# Shaping a minibinder for a putative pterin-4-alpha-carbinolamine dehydratase

How does a small protein grip a surface that mixes charged, aromatic and aliphatic side chains? Covering nonpolar groups pays, but burying an unpartnered charge costs. Our 63-residue minibinder faces this problem on the helices and loops of a putative pterin-4-alpha-carbinolamine dehydratase from Photobacterium.

Target: MTSLDKLKCEACHSGSPKLSDDVLAEYMEALPEWQVINPNGVNRITRTFKFSNYKQAWEFSNKVSQLAEEEFHHPTLVLEWGKVTVTWWTHDIKGIHLNDVICAKNTEKLFLS

Starting binder: QNHHGYYISVPPKPSEVEQLSPDTFRYRYAAIARDDQGNRLPIYLITIRDKDGRILDIDTERQ

Modelled complex:
Amino acid sequence: MTSLDKLKCEACHSGSPKLSDDVLAEYMEALPEWQVINPNGVNRITRTFKFSNYKQAWEFSNKVSQLAEEEFHHPTLVLEWGKVTVTWWTHDIKGIHLNDVICAKNTEKLFLS
Amino acid sequence: QNHHGYYISVPPKPSEVEQLSPDTFRYRYAAIARDDQGNRLPIYLITIRDKDGRILDIDTERQ
């Protein structure tokens, strides 16, 4: 089997595979500041980022929005005075896909930078 | 509507494993990201794992 045939076979599977709870827990070890929540049975990963004022929080929310546009994947954002809550999940699969984990990692890089 | 973004397919086996230290390993997976039109974007999924397999870090690179 060639690598092209392998890739073609993977493309025949449904779109974004939802991570099982066990696999998600494995990846979340790389994201200790994030929390898995399960509103209405749908897993999401979330973190609240704290700031000294509204302007700093607002500037961070803009950076996350720009990341979302670059990745073509968009989180739930809640902007409040001194904090931004960022929640990643994939609506189409009603859960968490690997891309959500990657986006969460990229989100925290924006905070550290 | 914000349904779009990448869809990532990762093979079950890494294409490369590099030992970084006695207890730390970099796994590189030749993965495919796809946009909502099905266009392929070859990427690498990178995980840093300890000797017990716990994922310490995750990243991606363009191929």

Every structure and binding effect here is a model prediction, not an experimental finding. Each mutant is made from the running best and compared with it. Substitutions are always in the binder.

## H4Y and D59Q

Problem: Should we expect H4Y with D59Q to change binding?

Solution: Predicted binding stays about level, so the starting design remains the running best. Tyr4, like the histidine, only grazes the target's Phe72 loop. Gln59 gives up a salt bridge to target Lys109, and the pose shifts. That bridge may be dispensable.

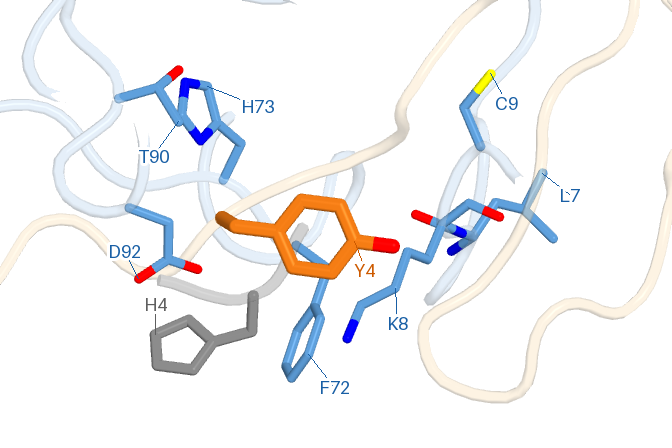
H4Y near target Phe72 and His73, with the old side chain gray, the new one orange and target residues blue. Each close-up shows one of several predicted models, with close polar atoms joined by dashes; the text goes by what most predictions agree on, which may be fewer bonds.

## I55E

Problem: Does I55E impair predicted binding?

Solution: Yes. The loop residue Ile55 rests on target Glu26 and Tyr27, with a backbone hydrogen bond to Ala30. The mutant has no reliable pose, plausibly because it replaces nonpolar packing with a negative charge beside another.

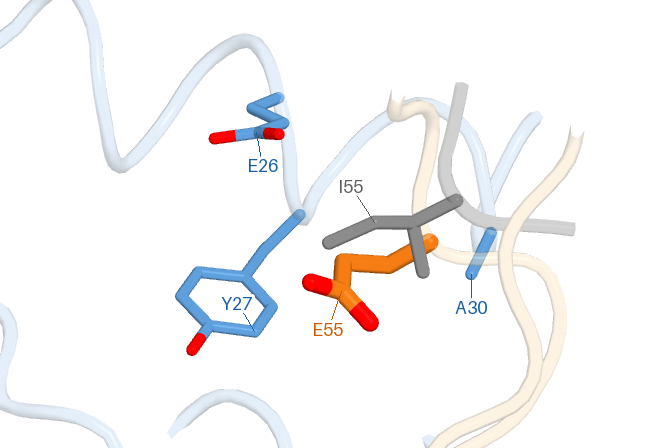
I55E laid onto the earlier pose, beside target Glu26, Tyr27 and Ala30.

## G5Y, I32F and I55V

Problem: Is the G5Y, I32F, I55V mutant predicted to gain or lose affinity?

Solution: It is predicted to lose affinity, and its placement is uncertain. Gly5 bonds backbone to backbone with target Phe72, where tyrosine may not fit. Valine shortens side chain 55, while Ile32 has no steady contact to lose. We cannot apportion the blame.

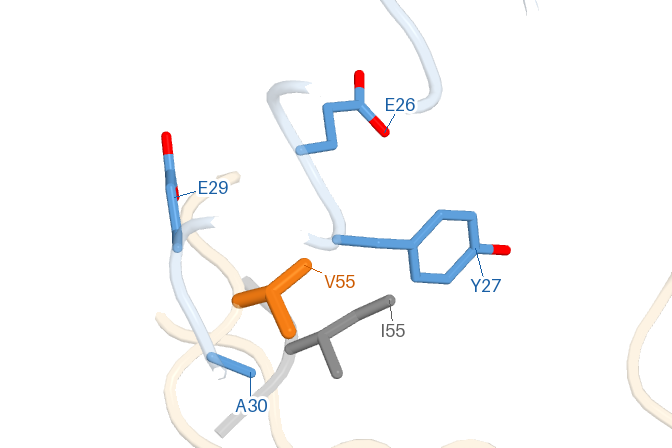
I55V with target Glu26, Tyr27, Glu29 and Ala30.

## R34A and I55Q

Problem: Should we expect R34A with I55Q to leave binding intact?

Solution: No, predicted binding falls sharply, with no trustworthy pose. Arg34 only brushes target Leu7, so suspicion falls on position 55, where even a neutral polar group may pack poorly.

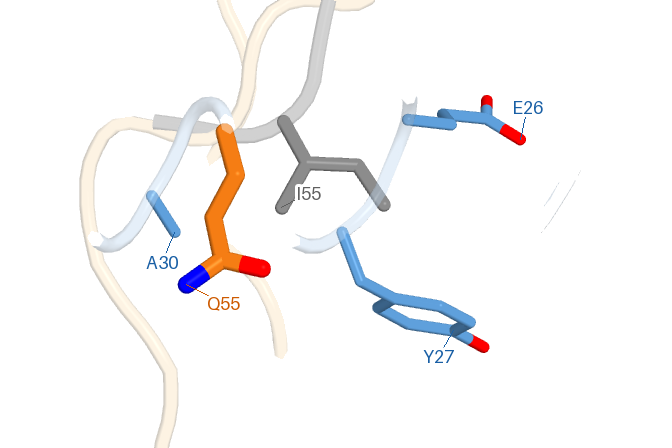
I55Q laid onto the earlier pose, near target Glu26, Tyr27 and Ala30.

## H4Y, Y6D and R54I

Problem: Do H4Y, Y6D and R54I impair predicted binding?

Solution: Yes, and the pose is uncertain. Asp6 brings negative charge to where Tyr6 skims target Glu71, and Ile54 replaces an arginine lying against target Glu29. Both may suit these acidic neighbours poorly.

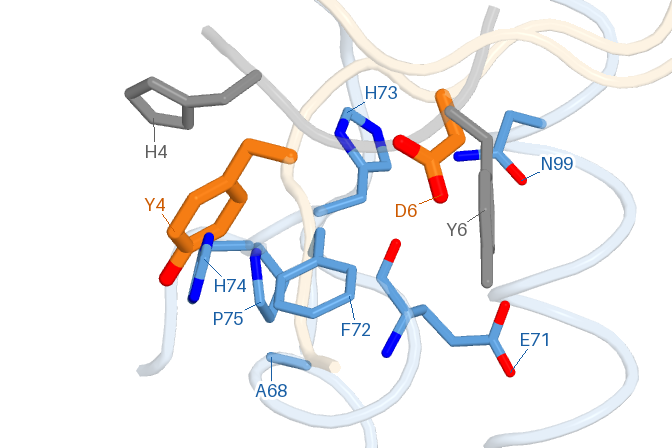
H4Y and Y6D laid onto the earlier pose, near target Glu71, Phe72 and Asn99.

## I32P

Problem: Does I32P raise or lower predicted affinity?

Solution: Predicted affinity falls, and no dependable pose remains. Ile32 has no steady target contact, but it sits in strand 3. Proline lacks an amide hydrogen and may disturb the sheet.

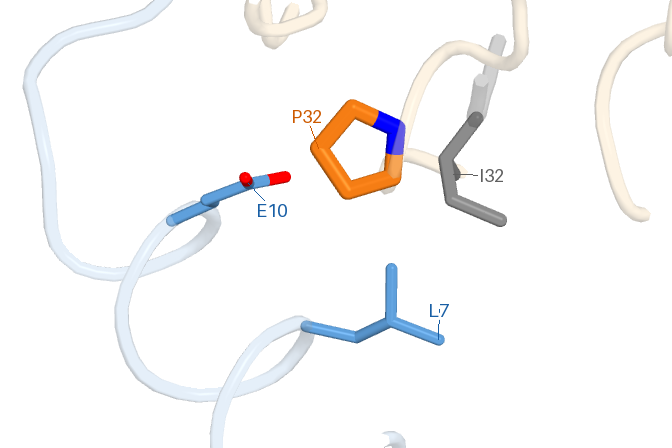
I32P laid onto the earlier pose, with target Leu7 and Glu10.

## R49F, G53I and I55E

Problem: Should we expect R49F, G53I and I55E to change binding?

Solution: Yes, the prediction is much worse, and the binder cannot be placed reliably. All three positions border target Glu26. Phe49 cannot keep arginine's salt bridge to it, Ile53 adds bulk to a loop, and Glu55 is unfavorable even alone.

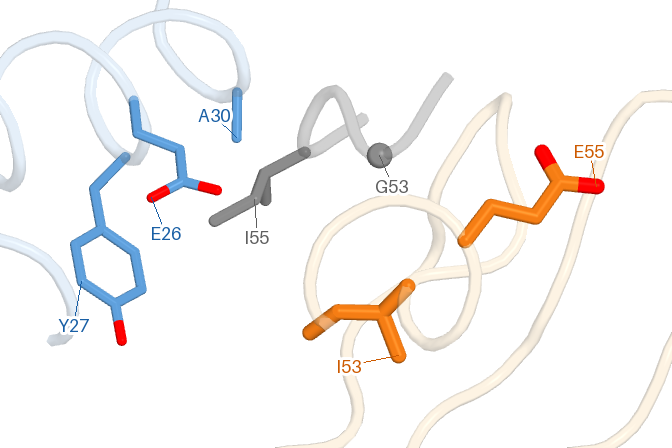
I55E and G53I laid onto the earlier pose, by target Glu26, Tyr27 and Ala30.

## I32A and R34L

Problem: Do I32A and R34L impair predicted binding?

Solution: Yes, and no clear pose emerges. The original strand 3 residues offer only Arg34's light touch on target Leu7, so contacts do not explain the loss.

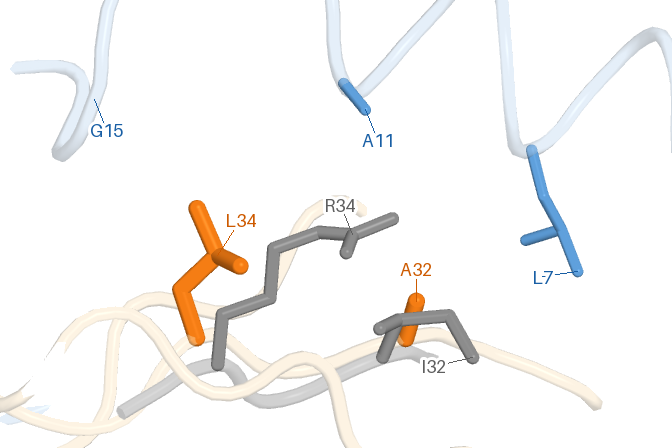
R34L and I32A laid onto the earlier pose, with target Leu7, Ala11 and Gly15.

## T47H

Problem: Does T47H raise or lower predicted affinity?

Solution: Predicted affinity rises greatly, and this becomes the running best. From strand 4, Thr47 scarcely reaches target Tyr27, whereas His47 packs against it and hydrogen-bonds to it. A longer, polar ring seems well matched to tyrosine's ring and hydroxyl. Binder Tyr7 also gains contact with target Thr90.

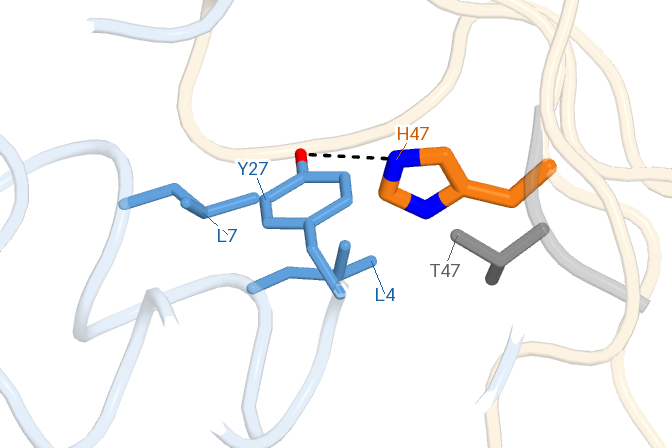
T47H with target Leu4, Leu7 and Tyr27.

## Y6F and L45V

Problem: Should we expect Y6F with L45V to leave binding intact?

Solution: No, predicted binding drops steeply. Phe6 keeps the backbone hydrogen bond to target Asn99 and adds packing on Glu71. In strand 4, the shorter Val45 loses leucine's contact with target Leu98, a plausible cause, though not an isolated one.

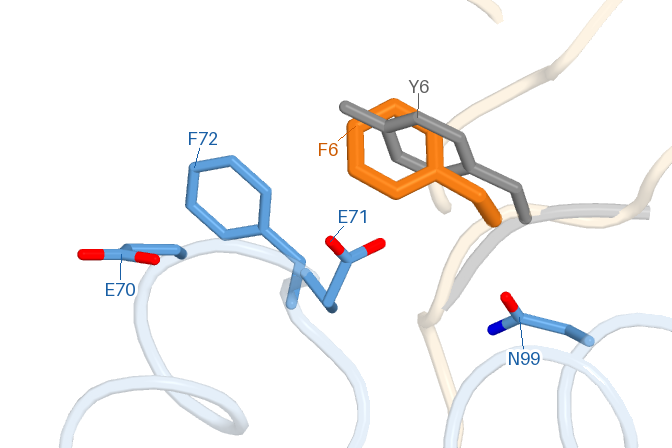
Y6F near target Glu70, Glu71, Phe72 and Asn99.

## H3P, Y6R and Y7R

Problem: Do H3P, Y6R and Y7R impair predicted binding?

Solution: No, they improve the prediction, and all three enter the running best. The pose shifts, and Pro3 loses histidine's contact with target Phe72. Arg6 trades a bond to target Asn99 for a salt bridge with Glu71 and a hydrogen bond to Glu70's backbone. Arg7 leaves target Pro17 and Thr90, stays against His97 and pairs with Asp92. Complementary charge probably helps.

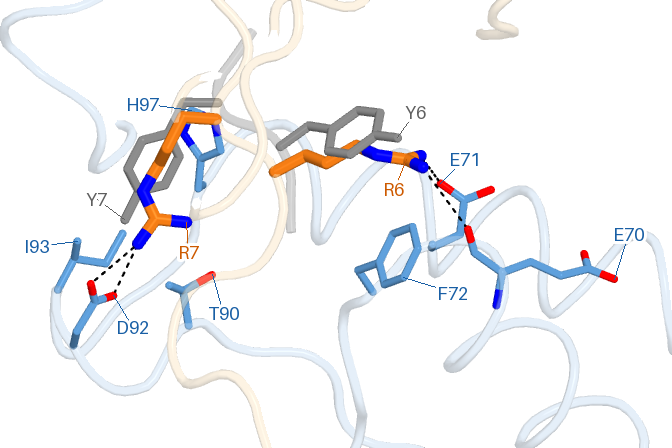
Y6R and Y7R with target Glu70, Glu71, Asp92 and His97.

## G5M and I8L

Problem: Is the G5M, I8L mutant predicted to gain or lose affinity?

Solution: It is predicted to lose a great deal, and its pose is unresolved. In strand 1, Ile8 packs on target Leu98 and Asn99 while its backbone bonds to His97. Leucine's different branching may fit badly, or Met5 may crowd target Phe72.

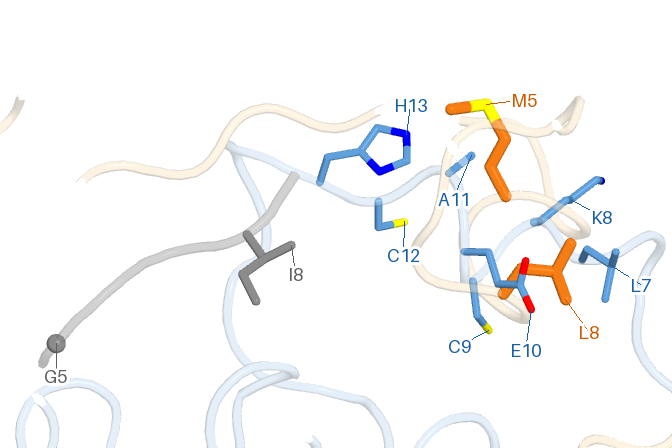
I8L and G5M laid onto the earlier pose, with target residues Leu7 through His13.

## K13F

Problem: Should we expect K13F to change binding?

Solution: Yes, the prediction is far worse. Neither side chain at this loop position steadily touches the target, so the contacts offer no explanation.

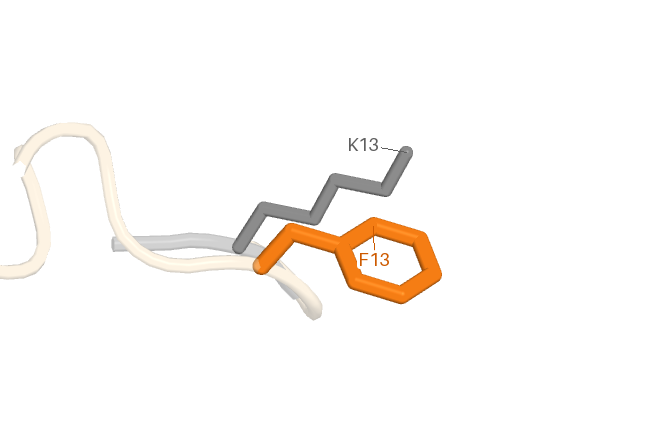
K13F, with no target residue close enough to draw.

## D36P and I55M

Problem: Do D36P and I55M impair predicted binding?

Solution: No, they improve the prediction, and both join the running best. Pro36 packs on target Phe72, which Asp36 does not steadily reach. Met55 keeps target Glu26 and Tyr27, packs on Ala30 and moves its backbone bond from Ala30 to Glu29. Binder Asp35 and Leu45 gain packing on target Phe72 and Leu98 respectively, while binder Ile58 loses target Ile102. Either substitution could help through added nonpolar contact.

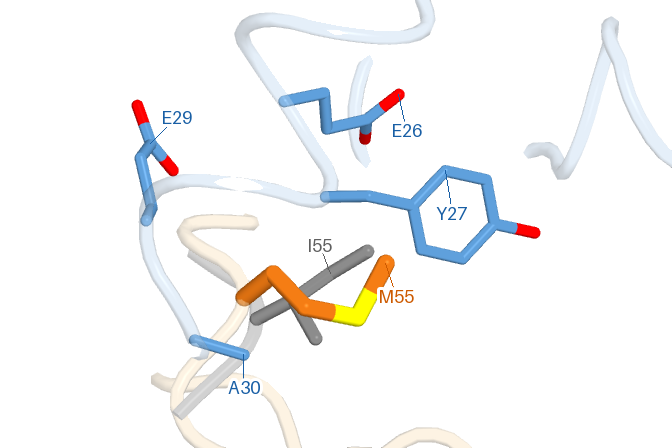
I55M with target Glu26, Tyr27, Glu29 and Ala30.

## I8E

Problem: Does I8E raise or lower predicted affinity?

Solution: Predicted affinity falls severely. The binder adopts a different pose, with Glu8 against target Cys9 instead of His97, Leu98 and Asn99. The original site probably cannot accommodate a carboxylate.

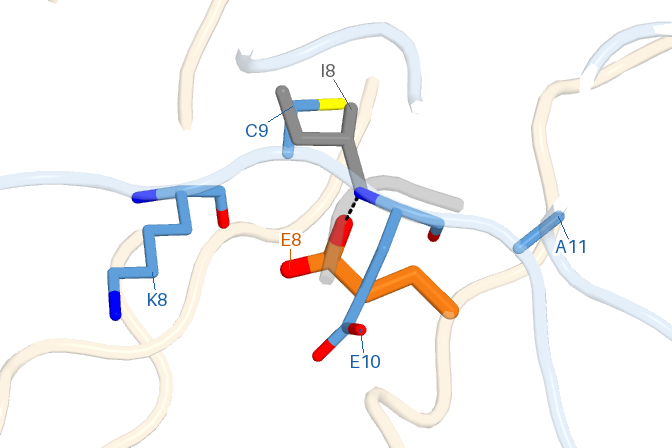
I8E near target Lys8, Cys9 and Glu10, with the old binder laid onto the new pose.

## S9D, P11W and I58L

Problem: Should we expect S9D, P11W and I58L to leave binding intact?

Solution: No, predicted binding weakens. Position 9 stays out of contact, and position 11 still only grazes target Cys12. In strand 5, Leu58 keeps target Tyr27 and Val101 but exchanges Lys105 for Ile102. Binder Pro3 and Gly5 lose target Phe72, and Leu45 loses target Leu98, perhaps outweighing new contacts elsewhere.

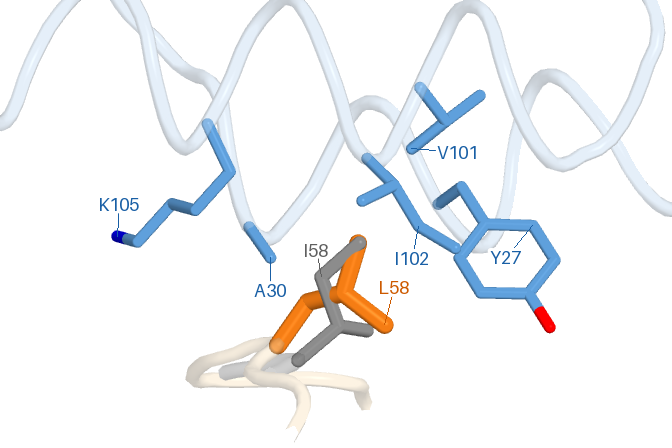
I58L with target Tyr27, Val101, Ile102 and Lys105.

## Y29M and R54T

Problem: Do Y29M and R54T impair predicted binding?

Solution: Yes, greatly. Strand 3's Tyr29 rests on target Cys9, whereas Met29 merely brushes target Leu7. Thr54 packs more fully on target Glu29, but the pose shifts and binder residues 3, 5 and 6 lose contacts with target Phe72. The tyrosine may help seat the binder.

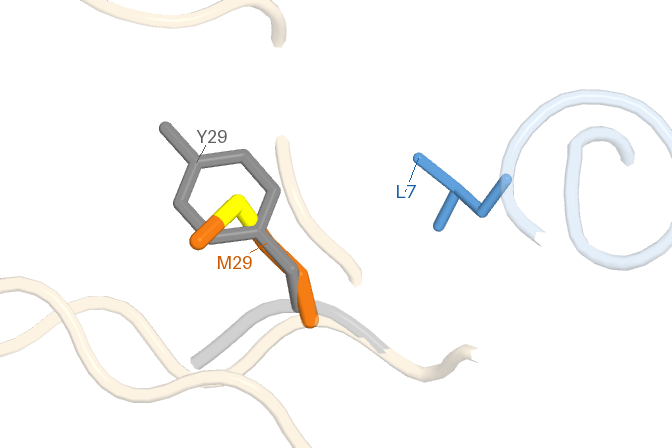
Y29M near target Leu7, with the old binder laid onto the new pose.

## R6W

Problem: Does R6W raise or lower predicted affinity?

Solution: Predicted affinity declines. Trp6 packs on target Glu71 and Phe72 and hydrogen-bonds to Glu71 and Asn99, but forfeits the Glu71 salt bridge and the Glu70 bond. Binder Pro3 also loses target Phe72. Charge seems worth more here than bulk.

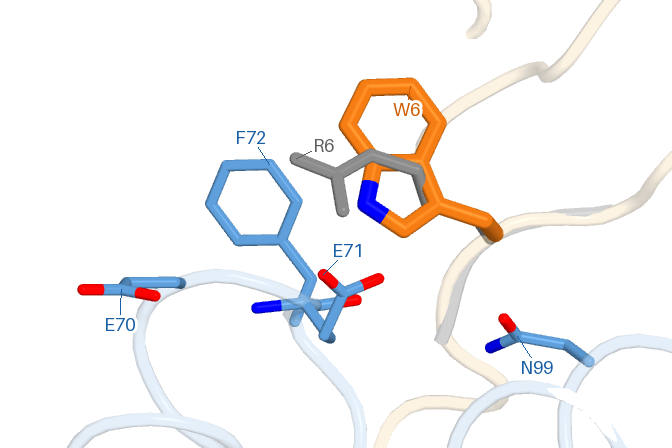
R6W with target Glu70, Glu71, Phe72 and Asn99.

## What this target wants

The overall best carries H3P, Y6R, Y7R, D36P, T47H and I55M. It is predicted to bind far better than the start, with a confidently modelled interface.

Final binder: QNPHGRRISVPPKPSEVEQLSPDTFRYRYAAIARDPQGNRLPIYLIHIRDKDGRMLDIDTERQ

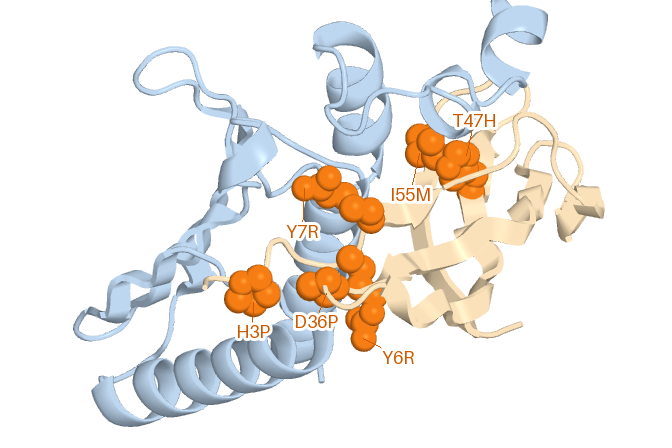
The final complex, with the target pale blue, the binder pale orange and changed side chains as orange spheres.

The predictions favor a polar ring at binder position 47 for target Tyr27, the clearest single gain. They favor arginines at 6 and 7, facing target Glu71 and Asp92, and retain Arg49 for target Glu26. They also favor nonpolar packing: Ile8 and Leu45 on target Leu98, Pro36 on Phe72, and Met55 and Ile58 around Tyr27. Binder Gly5 and Tyr29 appear worth keeping, though many of these preferences rest on combined substitutions.

They disfavor glutamate at 8 or 55, tryptophan at 6, proline at 32 and phenylalanine at 13. The last two suggest caution even where a residue has no steady contact with the target.